# Reshaping a nanobody against a STAS domain protein

The nanobody covers a largely helical surface of a STAS domain-containing protein from Micromonospora. A hydrophobic patch there adjoins a polar stretch of serine, threonine and aspartate, with a tyrosine and arginines nearby.

Target sequence: MDRSDPAVPVIGVGGDLAYATAAPLRAEVDRLLAGRPATLVLDFADLLFLDSTGLSVIVHAWREGQQVGTRIELRAVPRFLETILDLTGVTGLLDRAPVDDRTGPPATGSAASA

Starting nanobody: QVQLVESGGGLVQPGGSLRLSCAASGFPFSDFWMNWVRQPPGKGLEWVSGIDDDGDFTTYADSVEGRFTIIRDNDKKMVYLQMTSLKTEDTAVYYCAKDAFPVSPDGTLEISAASEGQGTQVTVSS

Predicted complex (target, then binder):
Amino acid sequence: MDRSDPAVPVIGVGGDLAYATAAPLRAEVDRLLAGRPATLVLDFADLLFLDSTGLSVIVHAWREGQQVGTRIELRAVPRFLETILDLTGVTGLLDRAPVDDRTGPPATGSAASA
Amino acid sequence: QVQLVESGGGLVQPGGSLRLSCAASGFPFSDFWMNWVRQPPGKGLEWVSGIDDDGDFTTYADSVEGRFTIIRDNDKKMVYLQMTSLKTEDTAVYYCAKDAFPVSPDGTLEISAASEGQGTQVTVSS
């Protein structure tokens, strides 16, 4: 079993993840998801602060991962971030495995009204 | 210059309904996750509900799940909280908050620093 698989990209997120710093992370997430890895890791070992814009980037990563079959994994989550994720239910969102359907694009007409 | 103005509170009986409104200005509203928080009498702030920047993801505290609905209108810069099946324990001052969770560096959740408005009083009493 080879644990040195280079197909598992990792983004280190340090310092403040907030309005002024969120755009570069969003762009890096989008860049790495273009390769459609099985998993994308966000590593928070050095994270010091998060606001609502930072939380939106985490949800964005999950949403875009769902579209390309990538699981979003959070690593080294500090207690304050764990508290926010649990409080908002984002933890439950991230536990869902993406549907690995590589046979074609999603149907464009699936937005039927109820 | 951030301004959040809450309204729509009032006195209702248990089982009643209210719709709270929050008018936002002074920041790029459509880029921000928005929240409702509340302060019950004699208690600290508690988070009630959140909605992401485009409105596709909504989340609720367990105590209000299934009874409250958060909605946003980015064109009008408005956030709403539709409350139904109100209970006496829902009595509180309700605030809308632009930041999801201002967290101090020591990991303590500090909701009060995100509250910019005067709030709106909801009283549920028989």
């Amino acid at each position: 079993m080879d644990r040195s698989d280079p197909a598992v990209p990792v983004i280190g997120v340090g310092g403040d993840l907030a309005y002024a710093t969120a755009a570069p992370l969003r762009a890096e997430v989008d860049r790495l998801l273009a390769g459609r890895p099985a998993t994308l890791v966000l590593d928070f070992a050095d994270l010091l602060f998060l606001d609502s814009t930072g939380l939106s980037v985490i949800v964005h990563a999950w949403r875009e991962g769902q579209q390309v079959g990538t699981r979003i994994e959070l690593r080294a989550v500090p207690r304050f971030l764990e508290t926010i994720l649990d409080l908002t239910g984002v933890t439950g969102l991230l536990d869902r495995a993406p549907v690995d359907d590589r046979t074609g694009p999603p149907a464009t007409g699936s937005a039927a009204s109820a | 210059q951030v301004q959040l103005v809450e309204s729509g509170g009032g006195l209702v009986q248990p089982g009643g309904s209210l719709r709270l409104s929050c008018a936002a200005s002074g920041f790029p509203f459509s880029d921000f996750w928005m929240n409702w928080v509340r302060q019950p009498p004699g208690k600290g702030l508690e988070w009630v509900s959140g909605i992401d920047d485009d409105g596709d993801f909504t989340t609720y505290a367990d105590s209000v799940e299934g009874r409250f609905t958060i909605i946003r209108d980015n064109d009008k810069k408005m956030v709403y909280l539709q409350m139904t099946s109100l209970k006496t324990e829902d009595t509180a001052v309700y605030y809308c908050a632009k930041d999801a969770f201002p967290v101090s560096p020591d990991g303590t959740l500090e909701i009060s620093a995100a509250s910019e408005g005067q709030g709106t009083q909801v009283t549920v009493s028989s």

All structures and binding changes described here are computed predictions, not laboratory observations. Residues are numbered sequentially along each chain, without an antibody numbering scheme, and mutations are always in the binder.

At the start, binder W33, W47, F57, F101 and V103 cover the hydrophobic patch, which includes target L55, V59, F80, I84 and L87. Binder P28 and F32 rest against target Y19, while binder D52 and D54 form salt bridges with target R63.

## Variant 1

With D56->F + T59->Q + D99->N, predicted binding is reduced relative to the start. Binder T59 originally hydrogen-bonds to the backbone of target T88, and a longer glutamine may not fit there. Removing the charge of D99, which lies near target D51, looks helpful on paper, but the variant has no reliable pose in which to check either idea.

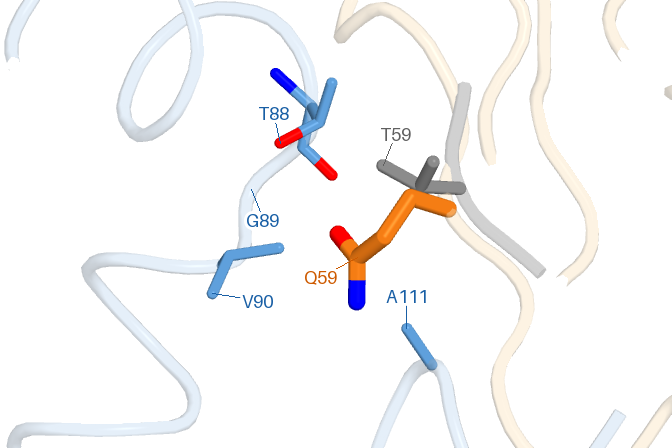
T59->Q beside target T88, G89 and V90, with the old side chain gray, the new one orange and target residues blue. In every panel, a dashed line is a polar contact in that particular model; the text counts only contacts that most of the models share.

## Variant 2

D52->Q + F57->G + F101->G is predicted to bind far more weakly than the start. The glycines remove rings that cover target V59, V90 and L93 (F57) and target L55, I84, L87 and T88 (F101), while glutamine cannot keep the salt bridge to target R63. No dependable pose emerges, plausibly because so much hydrophobic contact is gone.

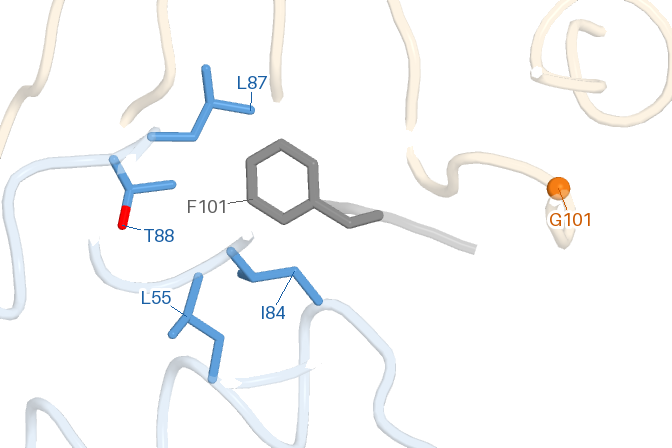
F101->G, laid onto the earlier pose, with target L55, I84, L87 and T88.

## Variant 3

P28->A + D99->Y + F101->P underperforms the start by a wide margin in silico. The binder cannot be placed with confidence. Proline takes the F101 ring off the hydrophobic patch and may distort the loop, while tyrosine may crowd target D51.

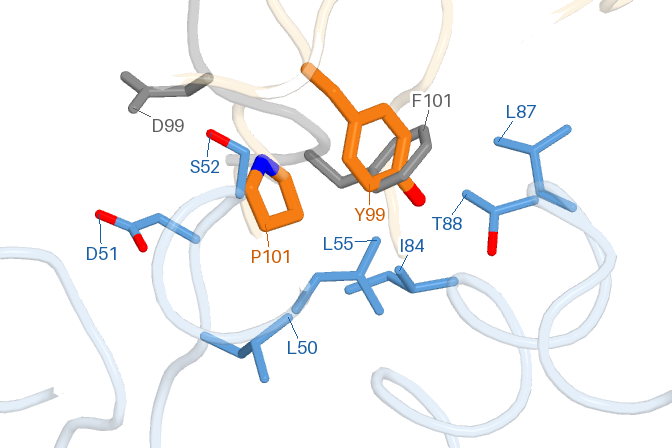
F101->P and D99->Y near target D51, S52, L55 and I84.

## Variant 4

Predicted binding falls sharply from the start with W33->N + F101->L + V103->M. Binder W33 normally lies across target S52, L55 and V59, a span that small, polar asparagine is unlikely to cover. Leucine and methionine remain hydrophobic, but without a trustworthy pose their fit is unknown.

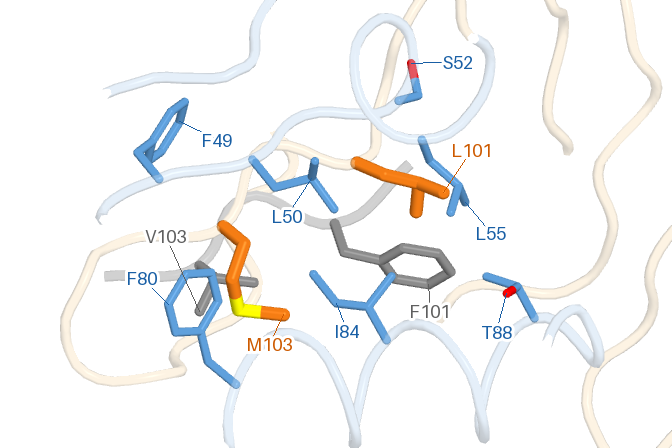
F101->L and V103->M among target F49, L55, F80 and I84.

## Variant 5

V103->I + L109->V + A113->V outperforms the start in silico and becomes the best design so far, carrying all three mutations forward. Position 103 moves from target F80 and I84 to target F49 and F80. Where L109 only grazes the surface, V109 settles against target F80, T83 and I84. V113 makes no lasting contact.

Elsewhere, binder D99 gains hydrogen bonds to target S52, and binder D52 loses its salt bridge. A closer fit of the branched side chains around target F80 is a likely explanation, although no mutation is tested alone.

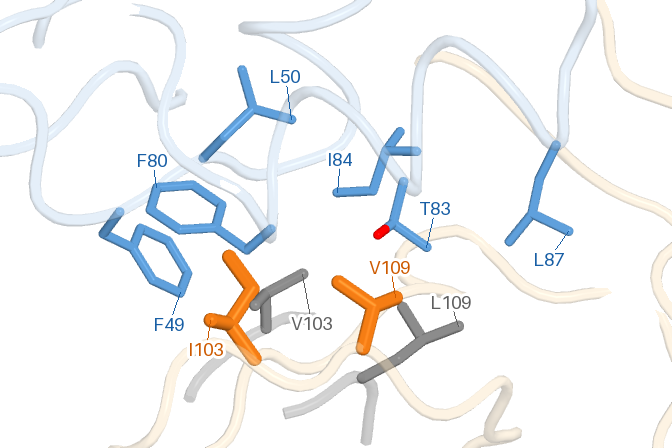
V103->I and L109->V with target F49, F80, T83 and I84.

## Variant 6

P28->T + T108->Y + A114->D is predicted to bind more weakly than variant 5. Threonine gives up the contact of P28 with target Y19, and positions 108 and 114 have no stable partner before or after. Salt bridges to target R63 return, but apparently do not offset the losses, which include binder F101 leaving target L87.

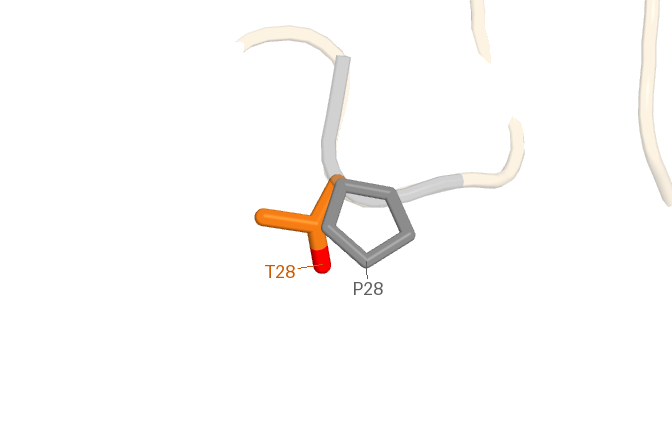
P28->T, with the old binder laid onto the new pose and no target residue close enough to draw.

## Variant 7

For F32->Y + D99->F + F101->Y, predicted binding is greatly reduced against variant 5. Phenylalanine cannot make the side-chain hydrogen bonds available to D99 beside target S52. Tyrosine at 101 brings a hydroxyl toward target I84 and L87, where burying it could be costly. Both explanations are tentative, as the pose is unresolved.

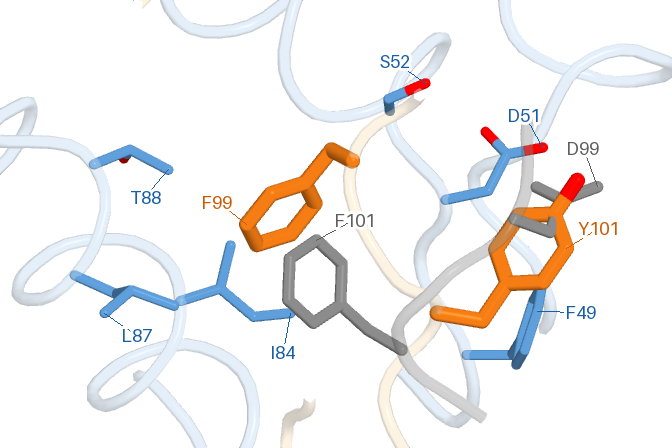
F101->Y and D99->F beside target D51, S52, I84 and L87.

## Variant 8

D31->S + W33->L + V109->N falls far short of variant 5 in silico, with no convincing pose. The original residues touch target Y19 (D31), target S52, L55 and V59 (W33), and target F80, T83 and I84 (V109). Leucine probably covers less than tryptophan, and an amide seems ill suited to the mostly nonpolar surroundings of position 109.

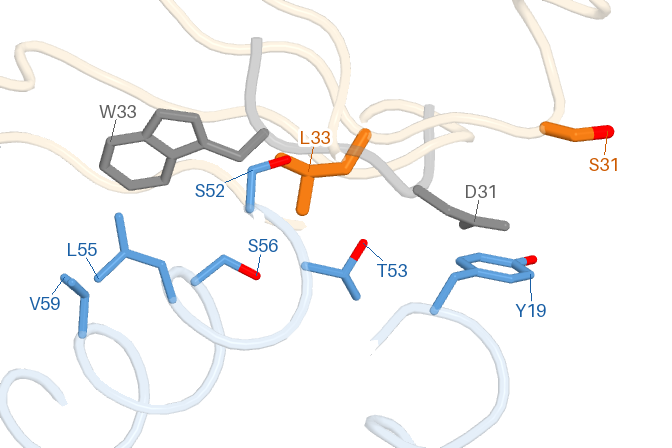
W33->L and D31->S near target Y19, S52, L55 and V59.

## Variant 9

F57->L + T59->S + K98->T reduces predicted binding relative to variant 5. Binder L57 still reaches target L93 but loses target V59, and the hydrogen bond from binder position 59 moves from the backbone of target T88 to that of L87. Binder T98 keeps the backbone hydrogen bond to target S52. The smaller side chain at 57 may contribute, as may lost contacts with target Y19 and R26.

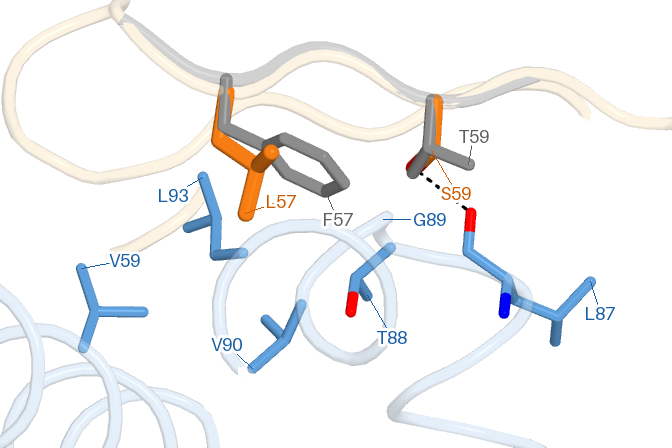
F57->L and T59->S, with the old binder laid onto the new pose, near target V59, L87, T88 and L93.

## Variant 10

D52->L + D53->N + G107->Q underperforms variant 5 in silico. Binder L52 gains contact with target V59, but neutral N53 loses the salt bridge to target R26, and Q107 merely brushes target L48 and F80. Binder D99 also drops its bond to the backbone of target S52, so the losses seem to outweigh the new packing.

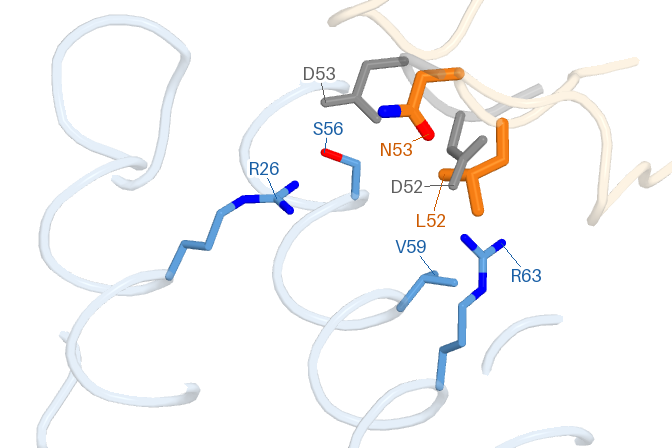
D52->L and D53->N with target R26, S56, V59 and R63.

## Variant 11

F32->K + K98->S + F101->I is predicted to bind much more weakly than variant 5. Lysine puts a charge where F32 lies against target Y19 and T53, and isoleucine replaces the flat ring over target I84, L87 and T88. Losing these aromatic surfaces may be the cause, though no reliable pose shows it.

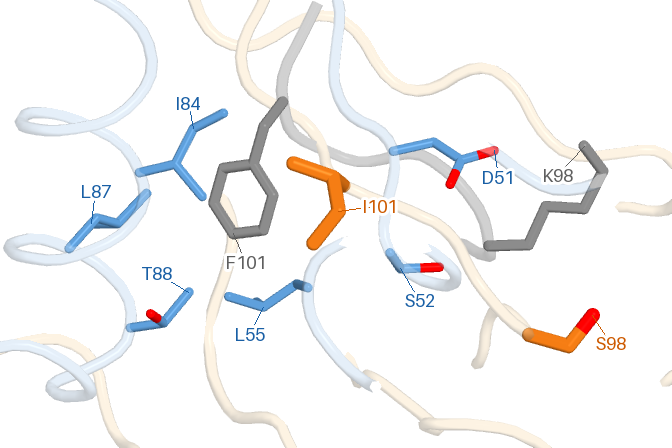
F101->I and K98->S near target S52, I84, L87 and T88.

## Variant 12

I103->T + G107->L + I111->L leaves predicted binding essentially unchanged, so variant 5 remains the best design so far. The pose shifts: T103 lets go of target F49 and F80, and L107 takes up target L87 as binder positions 47, 101 and 111 leave it. Salt bridges from binder D52 and D54 to target R63 may help balance the lost packing.

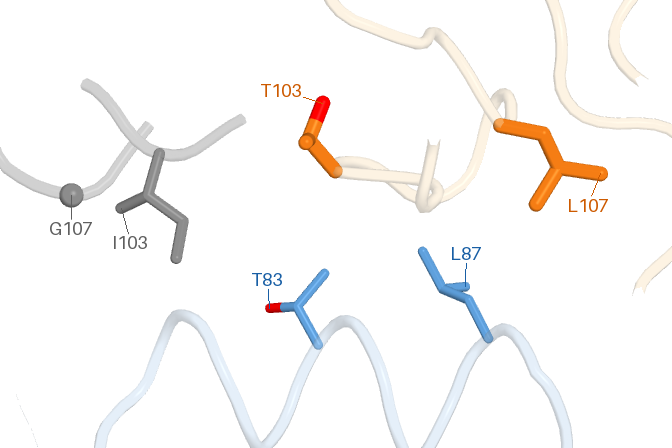
I103->T and G107->L, with the old binder laid onto the new pose, beside target T83 and L87.

## Variant 13

With D56->Q + F57->W + I111->W, predicted binding drops below that of variant 5. Binder W57 adds target G89 to the existing contacts, and W111 stays on target L87. However, binder Q56 touches target R63 without the former backbone hydrogen bond, and binder F101 loses target L87. The bulkier rings may be displacing their neighbours.

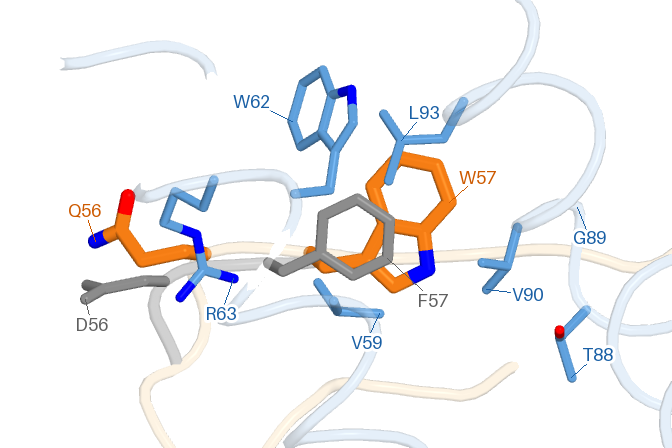
F57->W and D56->Q among target V59, R63, G89 and L93.

## Variant 14

F32->T + K98->H + G107->E strongly underperforms variant 5 in silico. Threonine removes the ring beside target Y19, and histidine may disturb the backbone through which K98 bonds to target S52. Glutamate adds charge near target F80. With the pose uncertain, these effects cannot be separated.

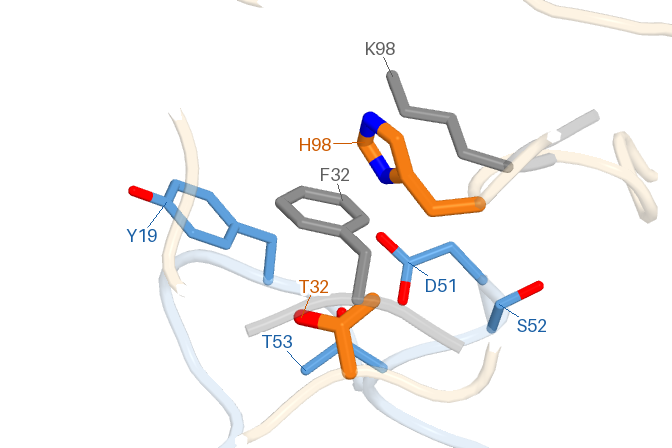
F32->T and K98->H near target Y19, D51, S52 and T53.

## Variant 15

F32->R + W33->Y + D56->E is expected to bind more weakly than variant 5. Binder R32 forms a salt bridge with target D51, and binder E56 forms one with target R63. In exchange, position 32 leaves target Y19 and T53, and Y33 no longer reaches target V59. Charge pairs pay a price for shedding water, and here they appear not to repay the lost aromatic packing.

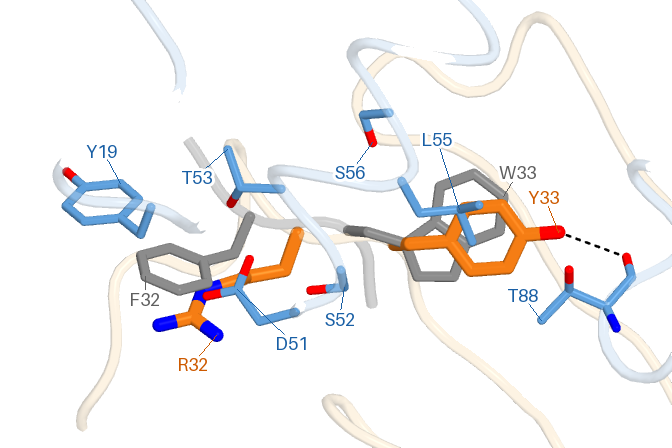
W33->Y and F32->R with target Y19, D51, S52 and L55.

## Variant 16

D53->E + D56->G + P102->D is predicted to bind far more tightly than variant 5, and all three mutations are kept. Binder position 53 trades its salt bridge with target R26 for a hydrogen bond to target S56. Binder G56 gives up the backbone bond to target R63, which pairs with binder D52 again, and D102 has no persistent target contact.

Binder W33 and K98 also lose backbone bonds to target S52, so the contacts do not explain a gain this large. Glycine may let its loop relax, but that is conjecture.

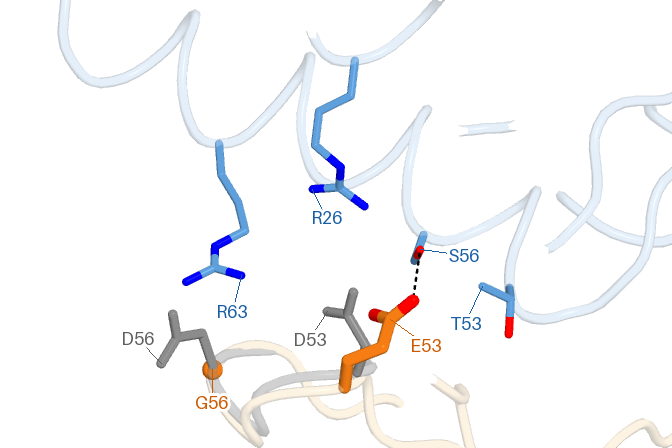
D53->E and D56->G near target R26, T53, S56 and R63.

## The resulting design

Variant 16 is the best overall: QVQLVESGGGLVQPGGSLRLSCAASGFPFSDFWMNWVRQPPGKGLEWVSGIDEDGGFTTYADSVEGRFTIIRDNDKKMVYLQMTSLKTEDTAVYYCAKDAFDISPDGTVEISVASEGQGTQVTVSS

It carries D53->E + D56->G + P102->D + V103->I + L109->V + A113->V. Predicted binding is greatly improved over the start, and the modelled interface is moderately confident.

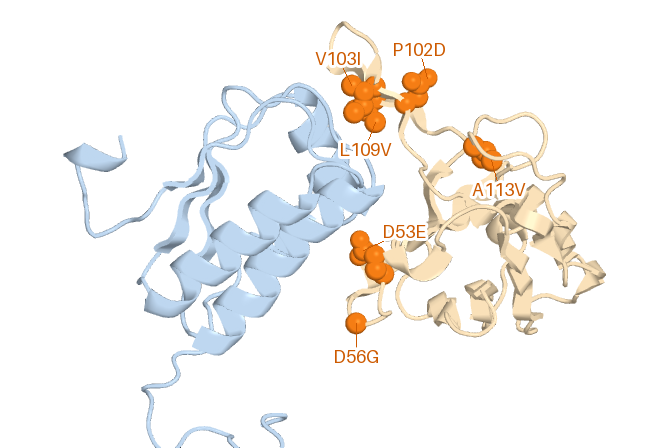
The final complex, with the target pale blue, the binder pale orange and the side chains that differ from the start as orange spheres.

## What this target wants from a binder

The predictions favor aromatic cover of the hydrophobic patch: binder W33 on target L55, F57 on target V59, V90 and L93, and W47 and F101 around target L87 and T88. Binder F32 adds a ring against target Y19. Every variant replacing F101 fares far worse in silico, although other mutations always accompany it. Around target F80 and I84, the favored design uses branched aliphatic residues, I103 and V109.

Polar contacts complete the modelled interface. Binder N35 and D99 bond to target S52, binder T59 to the backbone of target T88, binder E53 to target S56, and binder D52 to target R63. D99 is worth keeping despite the nearby negative charge.

Because the mutations come in groups, these preferences remain inferences. On balance, the predictions favor keeping the existing rings at binder positions 32, 33, 57 and 101, and argue against shrinking them, making them more polar or trading their packing for extra salt bridges.